The target was the Tetracyclin repressor-like C-terminal domain-containing protein from Streptomyces tubercidicus.

Target sequence: MAVALHRYAEGIITVSRRWPVDLRQVQDEAASGRLRRLIEQLDAFMTRAVREGAVRPGLPDGWARSLLVHLTHIASHEMPELTPAQGADMVAQSLFTGVAPT

Starting minibinder sequence: SSDREARYLLGVGLIIAAQVLVKQSLAEAGITDPDLLKKLDDVADAQLAEAKADADSGDIDDEENLTDDEIEAVFDRNPDKYRAVIRSQ

Predicted structure:
């Protein structure tokens, strides 16, 4: 699970840097429906990630998926000095341990 | 299995993003032809069905990481191909 989560994040960061679209503001009804189904599948994926220990426990429903989406956005567009692999490291680490220094 | 699922979810996200990008480009150009928009939705639905079938069949090598070539193939399939369909109309 941890390797799969990292690969997903790395892939999203790689591609998101090339595409100027923000899926969080999609208004097209057909695309919104497809996106809603993707979000449901990502929630299921993140629930398994928590159960398998790749993501910390104790999060509200949908929180881990929301963090994944927003953290990959940060790595993609707000931290251009990170490579996609380095960005995926930061995303996976933030989900595993949080952002605490210890 | 988890690696195959991650590849599938990435592919689905890219297909949706490419379709959204093409439709936004059409809207900016003032193109509202419903037959063209339906063709684009049919292409997206076909690509999504193909991605699900590939993930379900297990034909993908689960031990391989995504290469730059595989990422480029998804990228080529989605935005530029939709734009090519529009230009051919």
């Amino acid at each position: 699970m941890a390797v799969a989560l990292h690969r997903y994040a790395e892939g999203i960061i790689t591609v998101s840097r090339r595409w100027p679209v923000d899926l969080r503001q999609v208004q097209d009804e057909a695309a919104s429906g497809r996106l809603r189904r993707l979000i449901e599948q990502l929630d299921a994926f993140m629930t398994r990630a928590v159960r398998e220990g790749a993501v910390r426990p104790g999060l509200p429903d949908g929180w881990a998926r929301s963090l994944l989406v927003h953290l990959t956005h940060i790595a993609s567009h707000e931290m251009p000095e990170l490579t996609p692999a380095q960005g995926a490291d930061m995303v996976a680490q933030s989900l595993f341990t949080g952002v605490a220094p210890t | 299995s988890s690696d195959r699922e991650a590849r599938y979810l990435l592919g689905v996200g890219l297909i949706i993003a490419a379709q959204v990008l093409v439709k936004q480009s059409l809207a900016e150009a003032g193109i509202t032809d419903p037959d063209l928009l339906k063709k684009l939705d049919d292409v997206a639905d076909a690509q999504l069905a193909e991605a699900k079938a590939d993930a379900d069949s297990g034909d993908i090598d689960d031990e391989e990481n995504l290469t730059d070539d595989e990422i480029e193939a998804v990228f080529d399939r989605n935005p530029d191909k939709y734009r090519a369909v529009i230009r051919s109309q």

All structures and binding effects described here were computed, and none were measured.

## Design 1: I16A+F75Y

Binder I16, in helix 1, lay against target R34 and L38, while F75, in helix 4, covered target V15, R18 and W19. I16A+F75Y was predicted to hurt binding badly. No reliable complex emerged. Alanine probably gave up useful hydrophobic packing, though this pair alone could not assign blame.

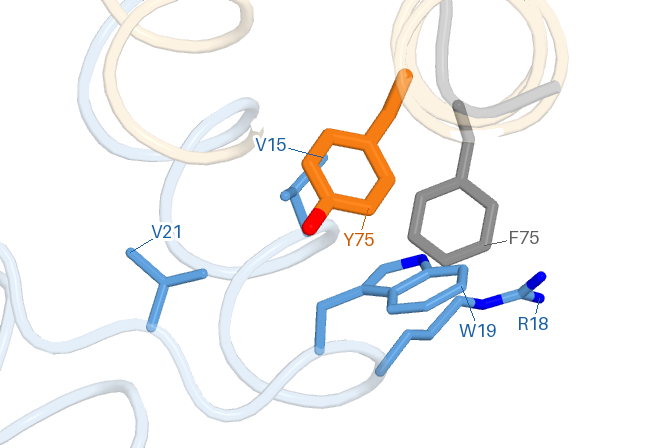
F75Y near target V15, R18, W19 and V21, with the old side chain gray, the new one orange and target residues blue. Each close-up shows one of several predicted models, with close polar atoms joined by dashes; the text counts only contacts that most of the models share.

## Design 2: L48G+F75W

Binder L48, in helix 2, rested on target R34, and F75 on target V15, R18 and W19. With L48G+F75W, predicted binding went down, and the binder's placement became uncertain. Glycine may have loosened the helix, or tryptophan may have crowded the site.

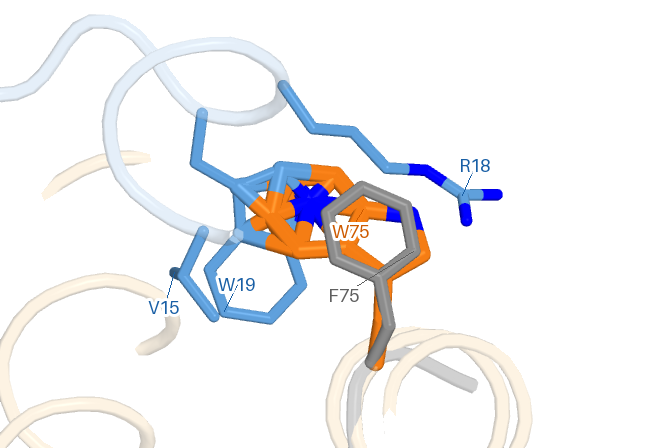
F75W beside target V15, R18 and W19.

## Design 3: A6S

Binder A6, early in helix 1, tucked its methyl group against target A4 and F45. Carrying A6S, the modelled complex appeared less stable than the running best. Its geometry was too uncertain to read, but a hydroxyl plausibly suited this nonpolar spot poorly.

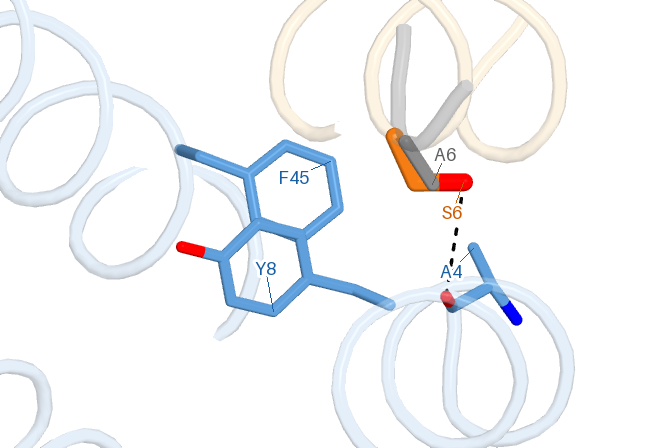
A6S with target A4, Y8 and F45.

## Design 4: Q19R+V20K

In helix 1, binder Q19 hydrogen-bonded to target R34, and V20 touched target V21 and V26. Applied to this binder, Q19R+V20K was predicted to be highly detrimental. No dependable binding mode was found. Arginine may have repelled target R34, and lysine may have forced a charge into a hydrophobic patch.

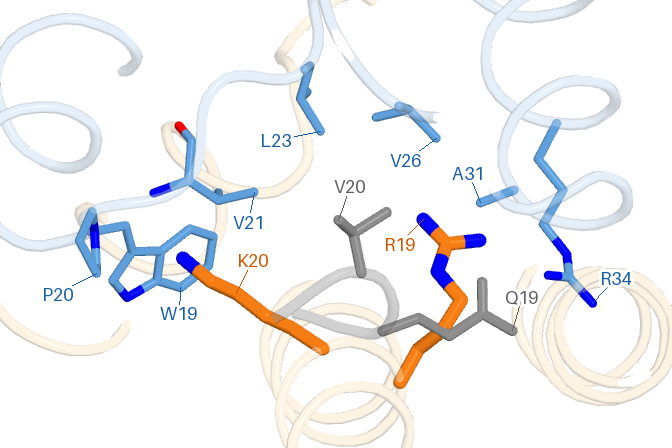
Q19R+V20K laid onto the earlier design's pose, with target W19, P20, V21, L23, V26, A31 and R34.

## Design 5: E5M+Q24W

Binder E5 leaned on target F45 and formed a salt bridge with target R48, while Q24, farther along helix 1, grazed target V21. The E5M+Q24W mutant looked like a step backward in the predictions. Methionine kept the F45 contact without the salt bridge, and tryptophan found no lasting partner. Losing the charge pair was a plausible cause.

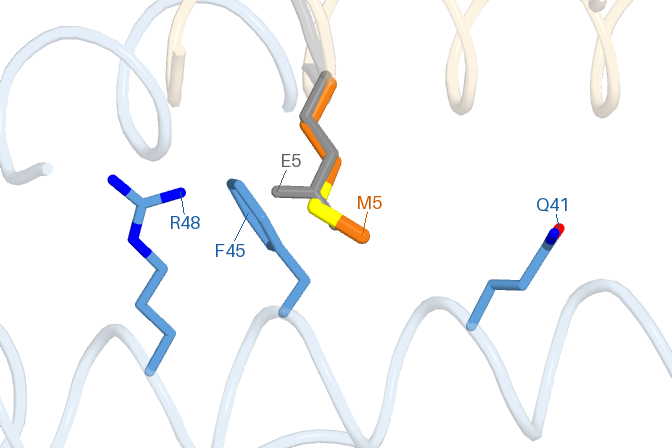
E5M near target Q41, F45 and R48.

## Design 6: F75Y

F75Y alone added a hydroxyl to the binder ring that covered target V15, R18 and W19. The mutant was expected to bind about as well as the running best. Tyrosine retained only W19, while binder S2 gained a hydrogen bond to target R48. This tolerance pointed to I16A as the likely liability in design 1.

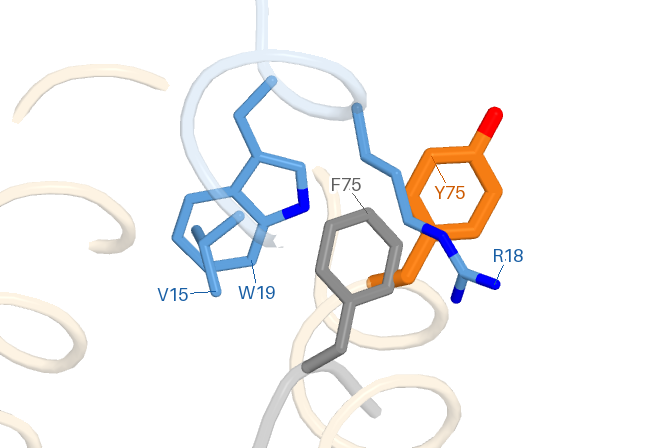
F75Y alongside target V15, R18 and W19.

## Design 7: L10I+E72Q

Binder L10, in helix 1, sat against target Y8, G11 and I12, and E72, in helix 4, formed a salt bridge with target R18. L10I+E72Q made little difference to predicted binding. Isoleucine lost I12, and glutamine only brushed R18. Binder N65 lost its hydrogen bond to target R7, but new packing of binder D3 and A6 against target R7 and Y8, respectively, may have compensated.

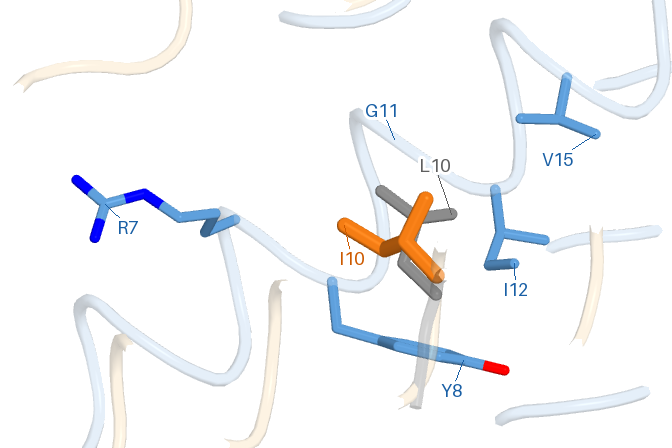
L10I among target R7, Y8, G11, I12 and V15.

## Design 8: G13N

Binder G13, midway along helix 1, scarcely reached target L38. When G13N was made, predicted binding went up, and this design replaced the starting one as the running best. Asparagine packed against target I12 and L38, probably filling space that glycine had left empty.

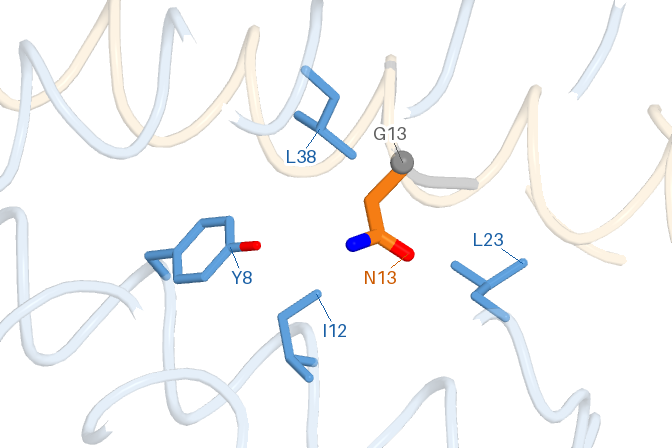
G13N with target Y8, I12, L23 and L38.

## Design 9: L9V

Binder L9, in helix 1, nestled among target Y8, Q41, L42 and F45. Carrying L9V, the computed complex appeared far less stable than the running best. The binder could not be placed with confidence. Valine, shorter and less favorable in helices, likely could not fill this largely hydrophobic pocket.

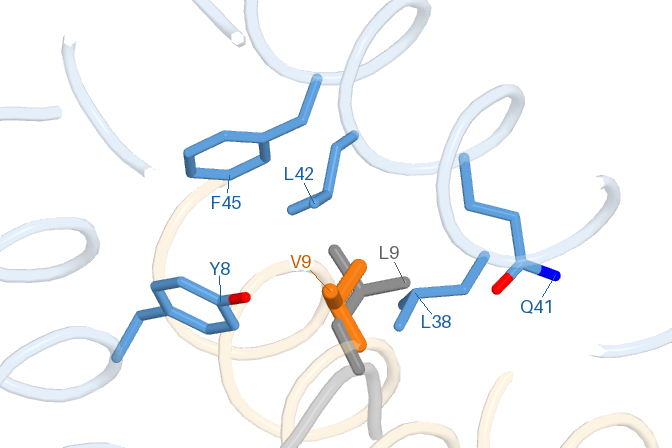
L9V among target Y8, L38, Q41, L42 and F45.

## Design 10: A17Q+Q19D

In helix 1, binder A17 skimmed target V21 and L23, and Q19 hydrogen-bonded to target R34. Applied together, A17Q+Q19D was predicted to benefit binding, and both mutations were carried forward. Glutamine packed against L23, and aspartate formed a salt bridge with R34 despite the nearby negative charge of target D28. Binder S2 also gained a hydrogen bond to target R48. Either the added packing or the charge pairing could have explained the gain.

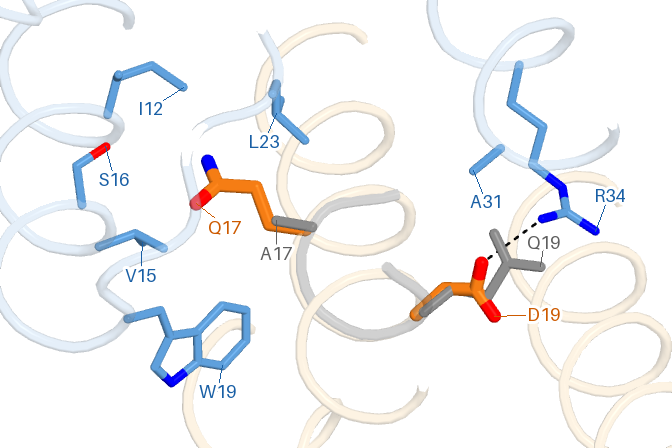
A17Q+Q19D with target I12, V15, S16, W19, L23, A31 and R34.

## Design 11: L14I

Binder L14, in helix 1, touched target V15 in the running best. For predicted binding, the L14I mutant looked like a wash. Isoleucine reached both V15 and target W19, while binder S2 lost its bond to target R48. Either aliphatic shape seemed adequate here.

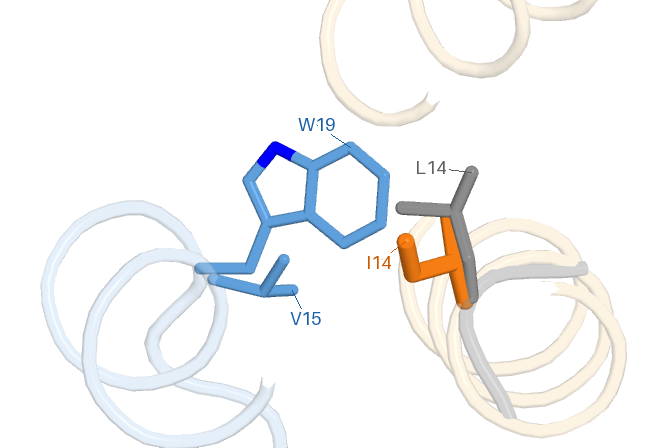
L14I beside target V15 and W19.

## Design 12: N13Q+A44L

Binder N13 now hydrogen-bonded to target Y8 and touched target I12 and L38, while A44, in helix 2, grazed target R34. The N13Q+A44L mutant was expected to bind far less avidly than the running best. Glutamine kept the same partners, and leucine pressed on R34. However, binder D19 lost its salt bridge to R34, and binder S2 and K23 lost contacts too. Leucine may have disturbed the charge network around R34, though the longer glutamine could also have shifted helix 1.

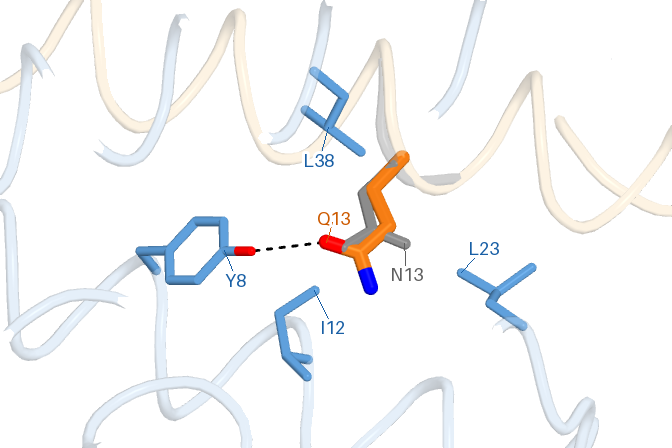
N13Q near target Y8, I12, L23 and L38.

## Design 13: F75L

Binder F75 rested on target V15 at this stage. F75L left predicted binding essentially unchanged. Leucine touched target V15 and W19, while binder L21 and I71 picked up target P20 and T14, respectively. An aromatic ring was apparently unnecessary at this position.

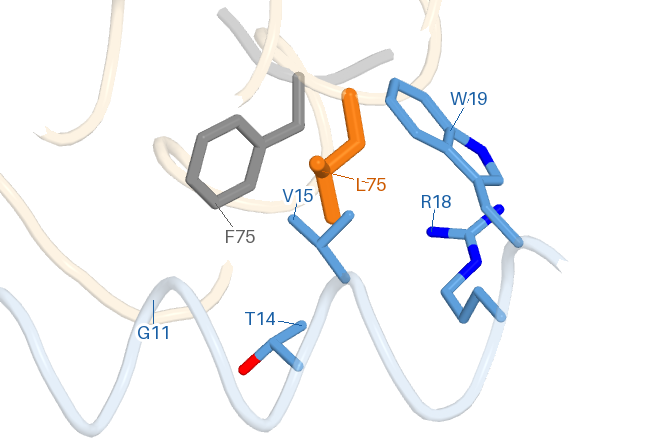
F75L with target G11, T14, V15, R18 and W19.

## Design 14: I16L+D76E

Binder I16 lay against target R34 and L38, and D76, in helix 4, formed a salt bridge with target R18. With I16L+D76E, predicted binding fell. Both replacements kept those partners, leucine added target L23, and binder Y8 hydrogen-bonded to target Q41. Yet binder V20 and K23 lost packing against target V26 and D28, and binder S2 lost its hydrogen bond. Leucine's different branching may have nudged helix 1, although D76E could not be excluded.

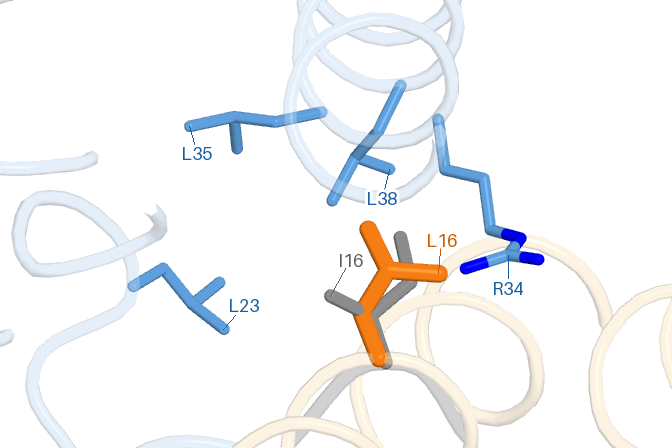
I16L beside target L23, R34, L35 and L38.

## Design 15: D3Q+I16Y

Binder D3, at the start of helix 1, only brushed target V3 and A4, whereas I16 sat on target R34 and L38. Carrying D3Q+I16Y, the modelled complex appeared much less stable than the running best. Glutamine stayed peripheral, tyrosine traded isoleucine's partners for target L23, A31 and L35, and binder A44 met R34. The bulky ring was the likelier culprit, though it was not tested alone.

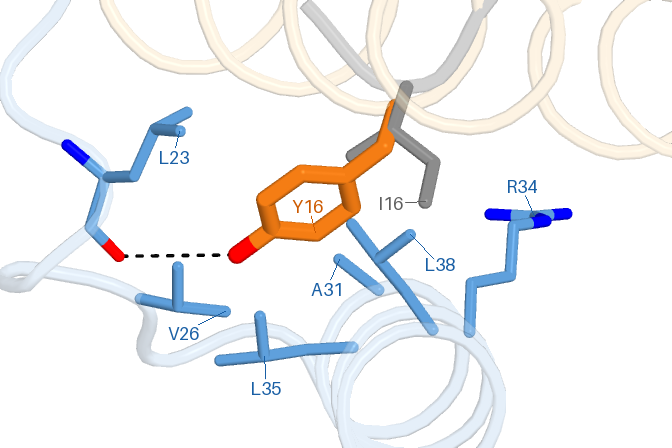
I16Y among target L23, V26, A31, R34, L35 and L38.

## Design 16: N65D

Binder N65, in a loop, made only glancing contact with target R7. Applied to this binder, N65D was predicted to be neutral. Aspartate lay against R7 without forming a salt bridge, which may explain why the complementary charge brought no benefit.

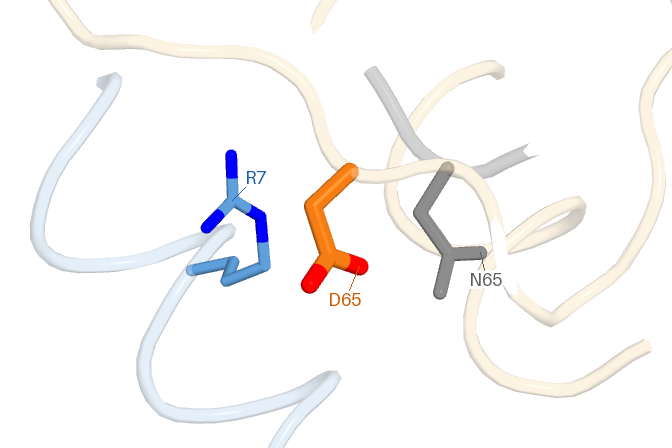
N65D next to target R7.

## Design 17: P79L

Binder P79, in helix 4, touched target W19. In the predictions, the P79L mutant looked like a large improvement, and it became the running best. Leucine kept the W19 contact. Binder Q17 moved from target L23 to V21 and hydrogen-bonded to the W19 backbone, binder D68 met target E10, and binder S2 lost its hydrogen bond. Replacing proline probably regularized the helix while offering the tryptophan a larger hydrophobic surface.

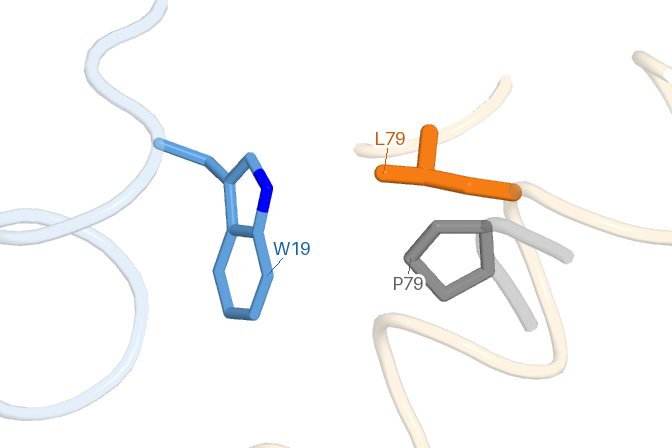
P79L next to target W19.

## Design 18: D59K+E64V

Neither binder D59, in helix 3, nor E64, in a loop, had a consistent target contact. The D59K+E64V mutant was expected to bind more avidly than the running best, and both mutations were kept. Lysine stayed off the interface, while V64 made a backbone hydrogen bond to target R7. Binder Q17 and D68 lost hydrogen bonds to target W19 and T14. These contacts did not clearly explain the gain, though easing repulsion in this acidic stretch of the binder may have helped.

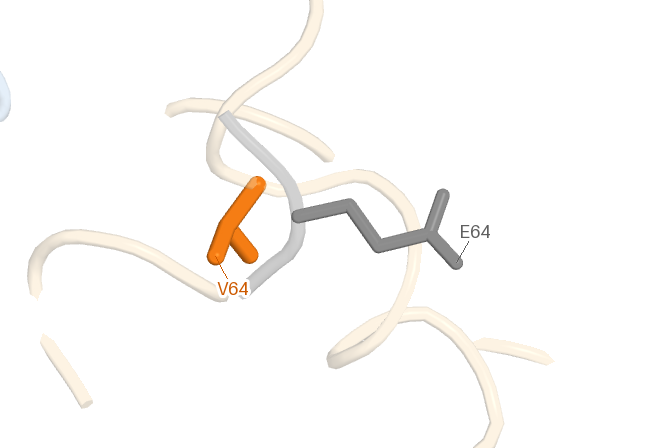
E64V, with no target residue near enough to be drawn.

## Design 19: L48F

Binder L48, in helix 2, leaned on target R34. L48F did not appreciably change predicted binding and was not kept. Phenylalanine made the same contact, suggesting that the extra bulk found nothing more to engage.

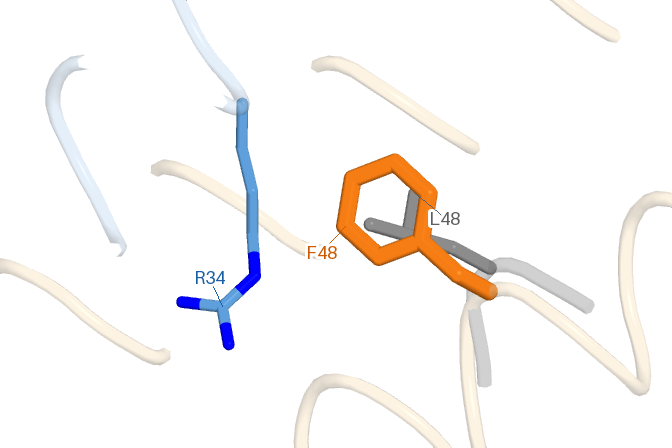
L48F beside target R34.

## The overall best design

Design 18, carrying G13N+A17Q+Q19D+D59K+E64V+P79L, was the overall best. It was predicted to bind far better than the starting design, with a confidently modelled interface.

Final sequence: SSDREARYLLGVNLIIQADVLVKQSLAEAGITDPDLLKKLDDVADAQLAEAKADADSGKIDDEVNLTDDEIEAVFDRNLDKYRAVIRSQ

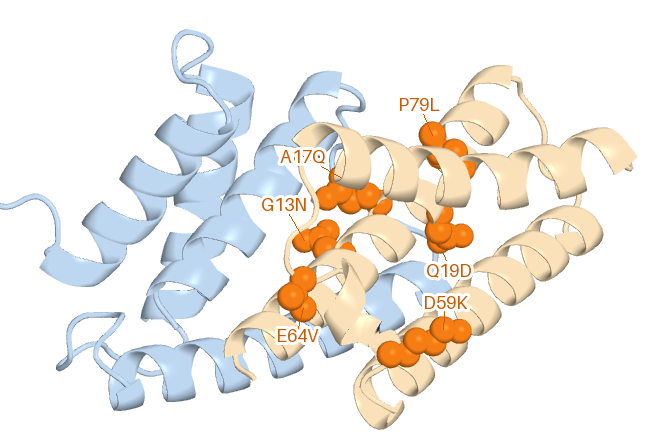
The final complex, with the target pale blue, the binder pale orange and side chains that differ from the start as orange spheres.

## What the predictions favored

Helix 1 carried the core of the interface. The predictions favored a small nonpolar binder A6 against target A4 and F45, full-length binder L9 in the neighboring pocket, and binder I16 against target R34 and L38. Asparagine outperformed glycine at binder position 13, combining packing with a hydrogen bond to target Y8. Binder Q17 and V20 covered the patch around target V21.

Target R34 was best served by acidic partners, namely binder D19, D41 and D45, although D19 arrived only together with Q17. Binder E5 paired with target R48. On helix 4, the predictions strongly favored leucine over proline at position 79 against target W19, and accepted phenylalanine, tyrosine or leucine at 75.

The clearest binder mutations to avoid were L9V and A6S. Evidence from paired mutations also argued against replacing I16, placing positive charges at 19 and 20, removing the E5 charge, enlarging 13 and 44 together, or combining glycine at 48 with tryptophan at 75.